# Mutating an antibody Fv against a Corynebacterium Fic protein

Target, the cell filamentation protein Fic: MTPEQLLLVAREFCAQHKVTVTNFGALVAAASLSTAKMEGIAIHGNRVQAARAMRDLLVAYPALNAHNDAFATVCARVYMEIEDRLSLR

Starting Fv, heavy and light variable domains: VH: QVQLQQSGDDLVKPGASVKLSCKASGYTSILDNMDWIKQRPGQGLEWIGRILLLFGWTYYNEIFKGKATLTVDISSSTAYIQLSSLSSEDSAVYFCARRDIELWALDYWGQGTSVTVSS VL: DIQMTQSPASLSASVGETVTITCRTSGDISNRLAWYQQKQGKSPQLLVYNANSLADGVPSRFSGSGSVTQYTLKISSLQPEDFGNYYCQHNLFTPPTFGGGTKVEIK

In silico complex, binder last:
């Protein structure tokens, strides 16, 4: 998931839940975590583990002024949808 | 309250195409998805495909590739399914259903559109 | 593709009985399982999501349980309005397949 894709998710979530982004660095960190690799090997063993890691990061390092647990869940699920599409190709 | 209003039932000839609509009203989010489901008379539910409203991306059950095309018009909150090269096997009720991203389930269903392909 | 096997295909029970419907999957779906009720001539309605969470407005006599590859819908104290068809669906992989359905009839 790219930082631009995650920002689109955040914008729509914030509009729906009437909240604001207070920590843009958390969004960049979460997006970077979702694609992280070491020595050409993905840090996460599969897309479910990567989604869980992204969720846990956003819970621990909040991006929004409120509703961060729900936001973290939505981000992880959008990540799963994106990765499901890529797996089918 | 979310409502999904589907287009009226259709009687079509073999070889034709049909385009069905599903208009969402009430509270909806473009973070959610729209799924399409087929049900032949007296039979179970068959997943056709999904459109991700935020990105406009489509996912198809392999058996419906080439048969079904999913589109959406965000400005009118309307999702569409086009069925091509119709045959008797395509005679069924077609449902649209919202997949809530926070529930990860189909929480609102349209009333269904019956398509009958006559010989 | 994940195969979804529902059992039984049909059952009959008296009002007040407890019935159990089982959905077995061909692979681990990590509790990404939903249950739907469809009454004759109507659209399906969500009962349970994430294997064990009740949808809003669903009576507490419905409950979901299970994990990994075996999931259960339980209807305690069956009521006349509970007859119809019940379907499981996974939502972890594409395609998110449905089970074959279970018809519940009230005696």
């Amino acid at each position: 998931m790219t930082p631009e894709q995650l920002l689109l998710v955040a914008r729509e979530f914030c509009a729906q839940h009437k909240v604001t982004v207070t920590n843009f660095g958390a969004l960049v960190a979460a997006a970077s975590l979702s694609t992280a690799k070491m020595e050409g090997i993905a840090i996460h063993g599969n897309r479910v583990q990567a989604a869980r890691a992204m969720r846990d990061l956003l819970v621990a390092y909040p991006a929004l002024n409120a509703h961060n647990d729900a936001f973290a869940t939505v981000c992880a699920r959008v990540y799963m949808e994106i990765e499901d599409r890529l797996s089918l190709r | 309250q979310v409502q999904l209003q589907q287009s009226g039932d259709d009687l079509v000839k073999p070889g034709a195409s049909v385009k069905l609509s599903c208009k969402a009203s009430g509270y909806t989010s473009i973070l959610d998805n729209m799924d399409w489901i087929k049900q032949r008379p007296g039979q179970g539910l068959e997943w056709i495909g999904r459109i991700l409203l935020l990105f406009g991306w489509t996912y198809y059950n392999e058996i419906f590739k080439g048969k079904a095309t999913l589109t959406v018009d965000i400005s009118s909150s309307t999702a569409y399914i086009q069925l091509s090269s119709l045959s008797s096997e395509d005679s069924a009720v077609y449902f649209c259903a919202r997949r809530d991203i926070e529930l990860w389930a189909l929480d609102y269903w349209g009333q269904g559109t019956s398509v009958t392909v006559s010989s | 593709d994940i195969q979804m096997t529902q059992s039984p295909a049909s059952l009959s029970a008296s009002v007040g009985e407890t019935v159990t419907i089982t959905c077995r999957t061909s692979g681990d779906i990590s509790n990404r399982l939903a249950w739907y009720q469809q009454k004759q001539g109507k659209s399906p309605q969500l009962l349970v999501y994430n294997a064990n969470s009740l949808a809003d407005g669903v009576p507490s006599r419905f409950s979901g349980s299970g994990s990994v590859t075996q999931y259960t819908l339980k209807i305690s104290s069956l009521q006349p309005e509970d007859f119809g068809n019940y379907y499981c669906q996974h939502n972890l992989f594409t395609p998110p397949t449905f089970g074959g359905g279970t018809k519940v009839e009230i005696k």

The site lies on the target's helices, where nonpolar Val9, Phe13, Val74, Met80 and Ile82 sit among polar Gln16 and charged Glu12, Arg77, Glu81, Asp84 and Arg85. Binder residues are marked heavy or light and numbered sequentially along each chain.

Every structure and binding outcome here is a computer prediction, not a measurement. Each round mutates the best design so far, called the reference.

## Round 1

Problem: Heavy Leu31 in CDR-H1 rests against target Val9, Glu12 and Phe13, and heavy Leu54 in CDR-H2 against Val9. Heavy L31P + L54I: keep or toss?

Solution: Toss; predicted binding worsens greatly, and no reliable pose emerges. Proline may distort the loop, but its effect cannot be separated from isoleucine's.

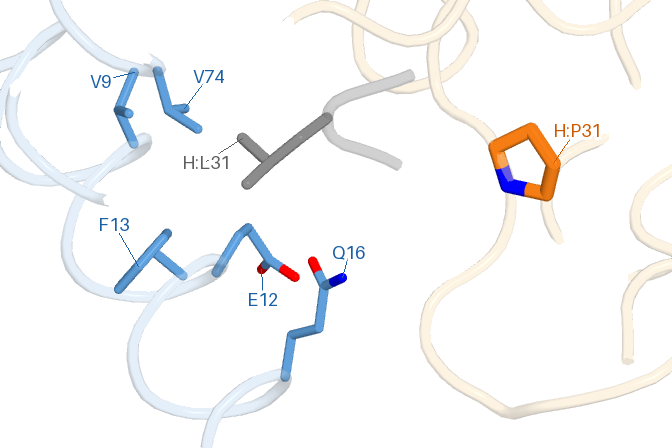
Heavy L31P laid onto the reference pose, with the old side chain gray, the new one orange, and target residues including Val9, Glu12 and Phe13 blue. In every panel, a dashed line is a polar contact in that particular model; the text goes by what most predictions agree on, which may be fewer bonds.

## Round 2

Problem: Heavy Trp104 in CDR-H3 lies against target Arg77 and Met80. Does heavy W104Y weaken or strengthen the grip?

Solution: It sharply weakens the predicted grip, leaving the pose uncertain. In this reference, the smaller ring may cover too little of the helix.

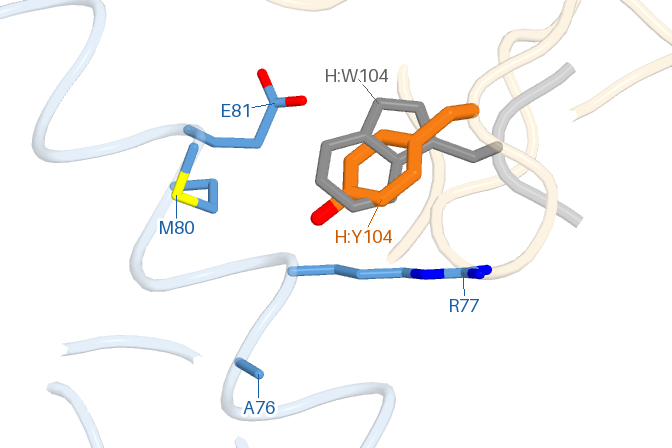
Heavy W104Y beside target Arg77, Met80 and Glu81.

## Round 3

Problem: Heavy Tyr27 in CDR-H1 leans on target Gln16 and hydrogen-bonds to it. Determine whether heavy Y27N retains, exceeds or falls short of the reference's binding.

Solution: Its predicted binding falls short, and the Fv cannot be placed reliably. Asparagine probably lacks the ring's reach and packing surface.

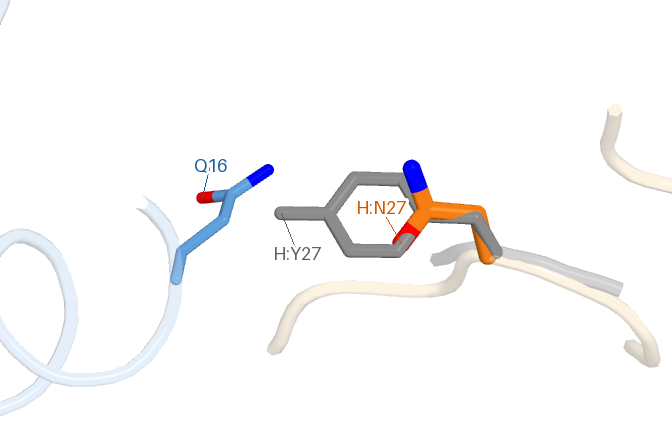
Heavy Y27N beside target Gln16.

## Round 4

Problem: Heavy Leu31 touches target Val9, Glu12 and Phe13, while heavy Leu52 in CDR-H2 touches Glu81. Is the binder improved by heavy L31Q + L52F?

Solution: It appears not; computed binding is far worse, with no dependable pose. Glutamine may suit the nonpolar patch poorly, or phenylalanine may crowd target Glu81.

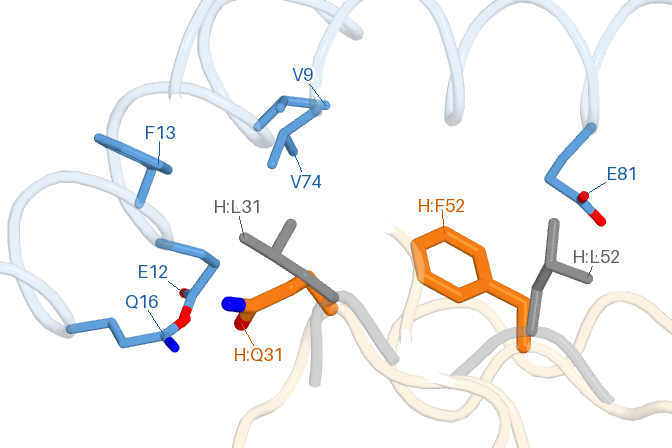
Heavy L31Q + L52F laid onto the reference pose, near target Val9, Glu12, Phe13 and Glu81.

## Round 5

Problem: Heavy Ser29 in CDR-H1 hydrogen-bonds to target Gln16. Does the heavy S29N variant hold on more tightly?

Solution: Seemingly not; its modelled grip stays similar. Asparagine keeps the bond and adds packing on Gln16, apparently of little value. The reference stands.

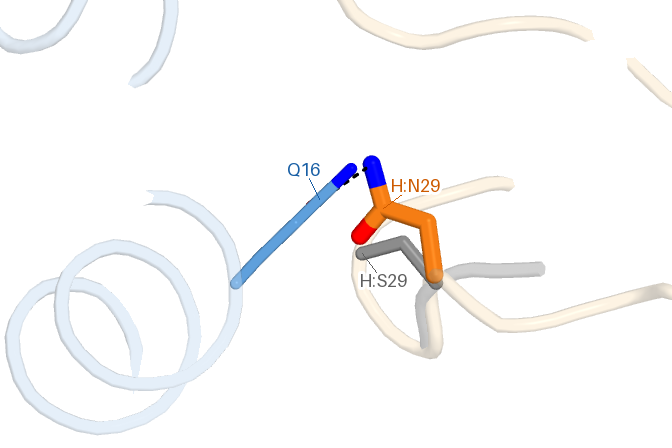
Heavy S29N beside target Gln16.

## Round 6

Problem: Heavy Thr58 in CDR-H2 has no lasting contact with the target. Does heavy T58L leave binding intact?

Solution: Yes, and predicted binding improves, making this the reference. Leucine only grazes target Arg85, so the benefit may be indirect. Heavy Phe55 gains packing on target Leu8 and Val78, while target Asp84 gains a bond to the light Thr94 backbone and loses packing with heavy Tyr59.

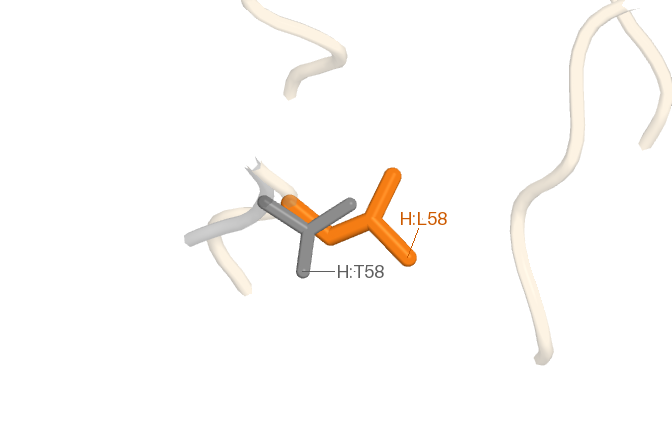
Heavy T58L, with no target residue near enough to draw.

## Round 7

Problem: Heavy Trp57 in CDR-H2 covers target Ile82 and Arg85. Heavy Ile101 in CDR-H3 touches target Val74 and Arg77, its backbone bonding to the latter. Heavy W57Q + I101W: keep or toss?

Solution: Toss; expected binding drops steeply, and the pose is unresolved. Losing a broad ring at heavy 57, forcing one in at heavy 101, or both could be responsible.

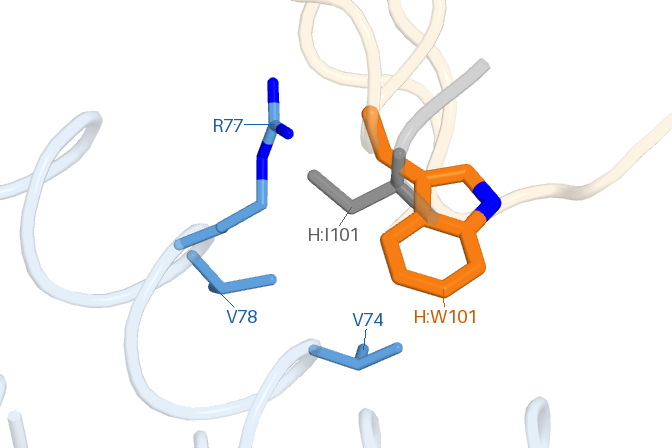
Heavy I101W beside target Val74, Arg77 and Val78.

## Round 8

Problem: Heavy Leu103 in CDR-H3 brushes target Arg77. Light Thr94 in CDR-L3 hydrogen-bonds to target Asp84 and touches Leu88. Does heavy L103Q + light T94S weaken or strengthen the grip?

Solution: It greatly weakens the modelled grip, and no trustworthy pose remains. Threonine's methyl group may matter for packing, or leucine may support its loop; neither is tested alone.

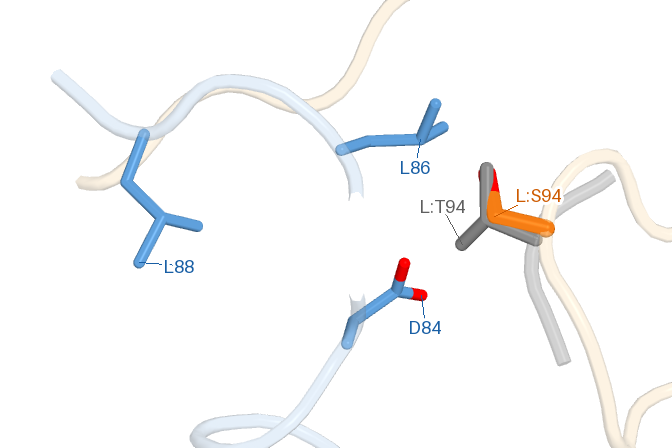
Light T94S beside target Asp84, Leu86 and Leu88.

## Round 9

Problem: Light Arg32 in CDR-L1 sits near the likewise positive target Arg77, and light Phe93 in CDR-L3 rests on target Arg47. Determine whether light R32Y + F93N retains, exceeds or falls short of the reference's binding.

Solution: It is predicted to exceed it, and both mutations carry forward. Light Tyr32 settles against target Met80, while light Asn93 skims Arg47 and Asp84. Less repulsion and new packing plausibly outweigh the lost backbone bonds from heavy Ile101 and Glu102 to target Arg77, though neither mutation can be credited alone.

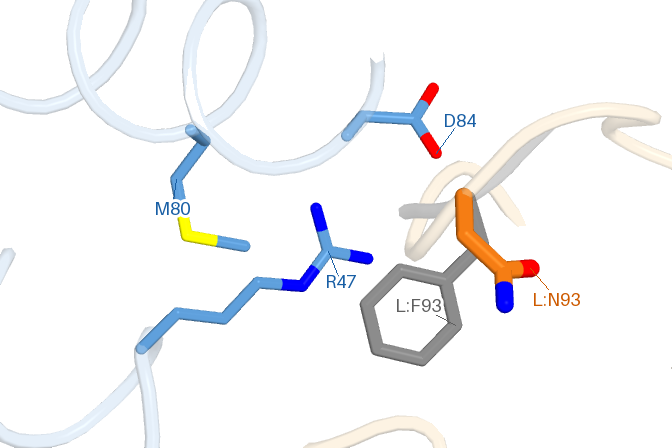
Light F93N beside target Arg47, Met80 and Asp84.

## Round 10

Problem: Heavy Leu31 now contacts target Val9, Glu12, Phe13 and Val74. Does the heavy L31Y variant hold on more tightly?

Solution: Seemingly not; its predicted grip loosens. Tyrosine gains a hydrogen bond to target Gln16 but loses Val9. As in rounds 1 and 4, leucine's nonpolar shape may simply fit this patch better.

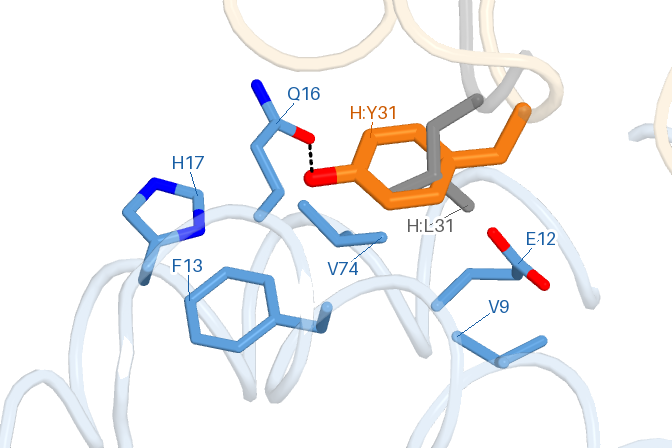
Heavy L31Y among target Val9, Glu12, Phe13, Gln16 and Val74.

## Round 11

Problem: Heavy Asn33 in CDR-H1 makes no consistent target contact. Is the binder improved by heavy N33S?

Solution: It appears not; computed binding hardly changes. Serine does not engage the target either, and asparagine stays.

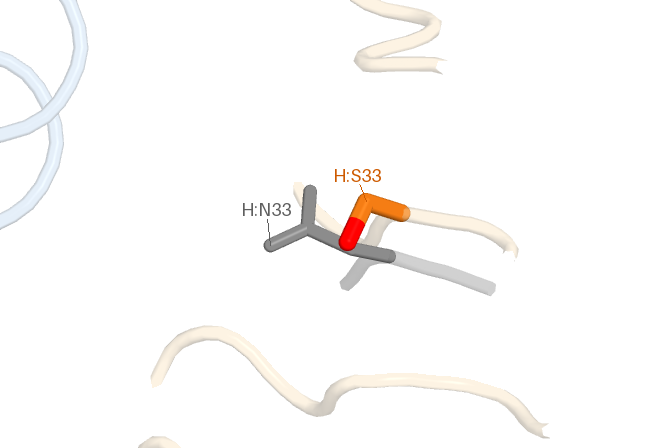
Heavy N33S, with no target residue near enough to draw.

## Round 12

Problem: Heavy Trp104 now lies against target Arg77, Met80 and Glu81. In this reference, does heavy W104Y leave binding intact?

Solution: Yes, and predicted binding improves, so it is kept. Tyrosine gives up Met80 but hydrogen-bonds to target Glu81 and the Arg77 backbone, packing against both residues. Heavy Glu102 gains contact with target Ala70 and Thr73, and heavy Tyr27 regains its bond to Gln16.

The reversal from round 2 may arise because light Tyr32 now covers target Met80, making tryptophan's larger ring dispensable.

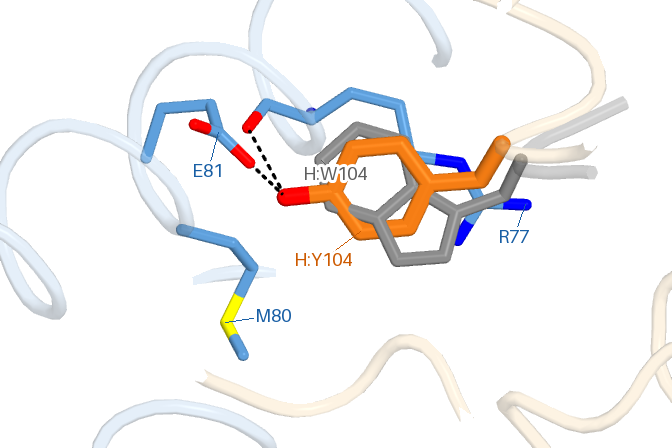
Heavy W104Y beside target Arg77, Met80 and Glu81.

## Round 13

Problem: Heavy Tyr59 in CDR-H2 touches target Arg85 and Leu88, while light Pro96 in CDR-L3 has no regular target partner. Heavy Y59L + light P96S: keep or toss?

Solution: Keep both; modelled binding improves. Leucine retains only Arg85, and serine stays off the target. Target Glu81 trades its hydrogen bond with heavy Tyr104 for one with heavy Asn33, and heavy Glu102 leaves target Val74. These contacts do not clearly explain the gain.

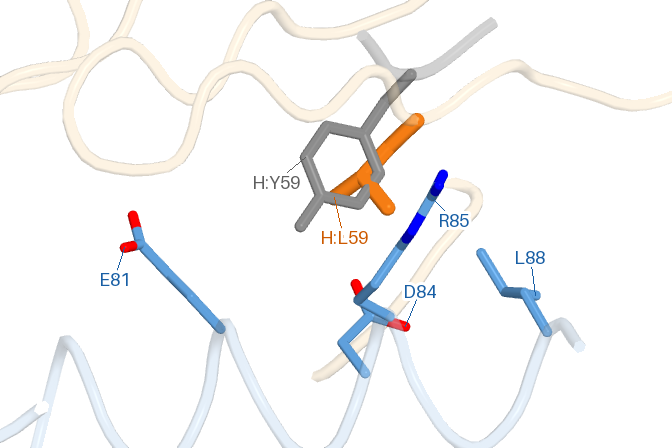
Heavy Y59L beside target Glu81, Asp84, Arg85 and Leu88.

## Round 14

Problem: Heavy Leu52 presses against target Glu81. Does heavy L52I weaken or strengthen the grip?

Solution: Neither; the predicted grip is essentially unchanged. Isoleucine makes the same contact, probably because it offers similar nonpolar bulk. Leucine stays.

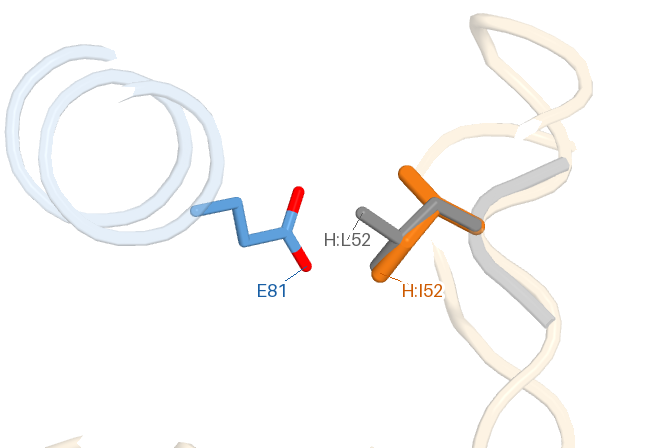
Heavy L52I beside target Glu81.

## Round 15

Problem: Heavy Arg99 in CDR-H3 forms a salt bridge with target Glu81. Heavy Tyr104 touches target Arg77 and Glu81 and bonds to the Arg77 backbone. Determine whether heavy R99K + Y104F retains, exceeds or falls short of the reference's binding.

Solution: It is predicted to retain it, and the reference stands. Lysine preserves the salt bridge, and phenylalanine keeps the packing without the hydrogen bond. Contacts also shift around target Leu8, Val9 and Ala70. Charge and ring seem to matter more than the hydroxyl.

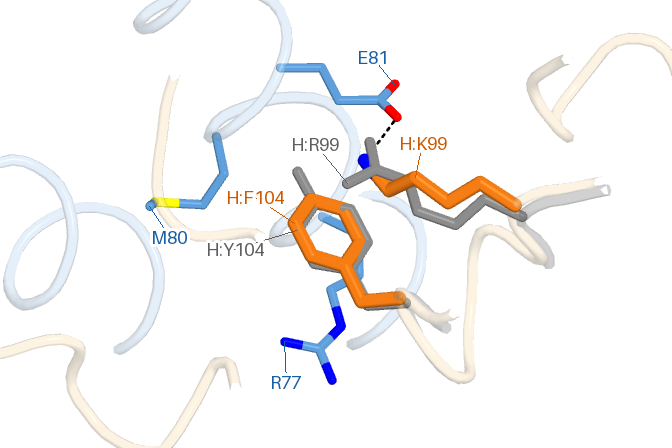
Heavy R99K + Y104F beside target Arg77, Met80 and Glu81.

## What this target wants

The best design comes from round 13 and is predicted to bind far better than the start, with a confidently modelled interface. It carries heavy T58L + Y59L + W104Y and light R32Y + F93N + P96S.

Final Fv: VH: QVQLQQSGDDLVKPGASVKLSCKASGYTSILDNMDWIKQRPGQGLEWIGRILLLFGWLLYNEIFKGKATLTVDISSSTAYIQLSSLSSEDSAVYFCARRDIELYALDYWGQGTSVTVSS VL: DIQMTQSPASLSASVGETVTITCRTSGDISNYLAWYQQKQGKSPQLLVYNANSLADGVPSRFSGSGSVTQYTLKISSLQPEDFGNYYCQHNLNTPSTFGGGTKVEIK

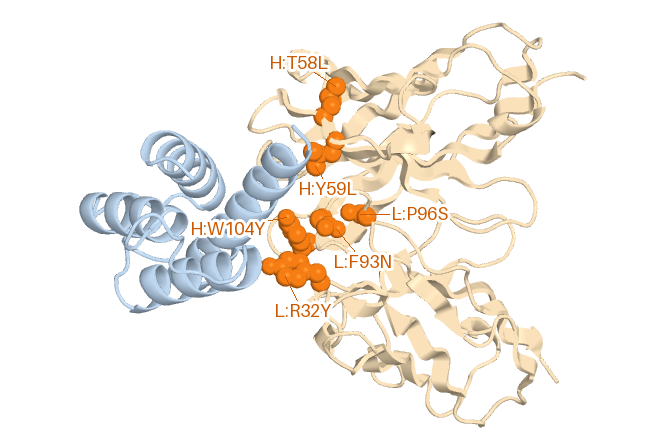
The final complex, with the target pale blue, the binder pale orange and the mutated side chains as orange spheres.

The predictions favor well-fitted nonpolar side chains: heavy Leu31 on target Val9 and Phe13, heavy Phe55 and Trp57 around Ile82, and heavy Ile101 on Val74 and Val78. Around target Arg77, Met80 and Glu81, they favor a positive charge at heavy 99, an aliphatic residue at heavy 52, and uncharged rings at light 32 and heavy 104. Hydrogen bonds hold the edges, from heavy Tyr27 and Ser29 to target Gln16 and from light Thr94 to target Asp84. Leucine at heavy 58 seems to help indirectly.

They argue against tyrosine at heavy 31 and asparagine at heavy 27. Paired mutations suggest, less firmly, avoiding proline or glutamine at heavy 31, a positive charge at light 32, and disturbance of heavy Trp57, heavy Ile101 or light Thr94. A smaller ring at heavy 104 is favored only after other changes, so a rejected mutation can deserve another try once its surroundings differ.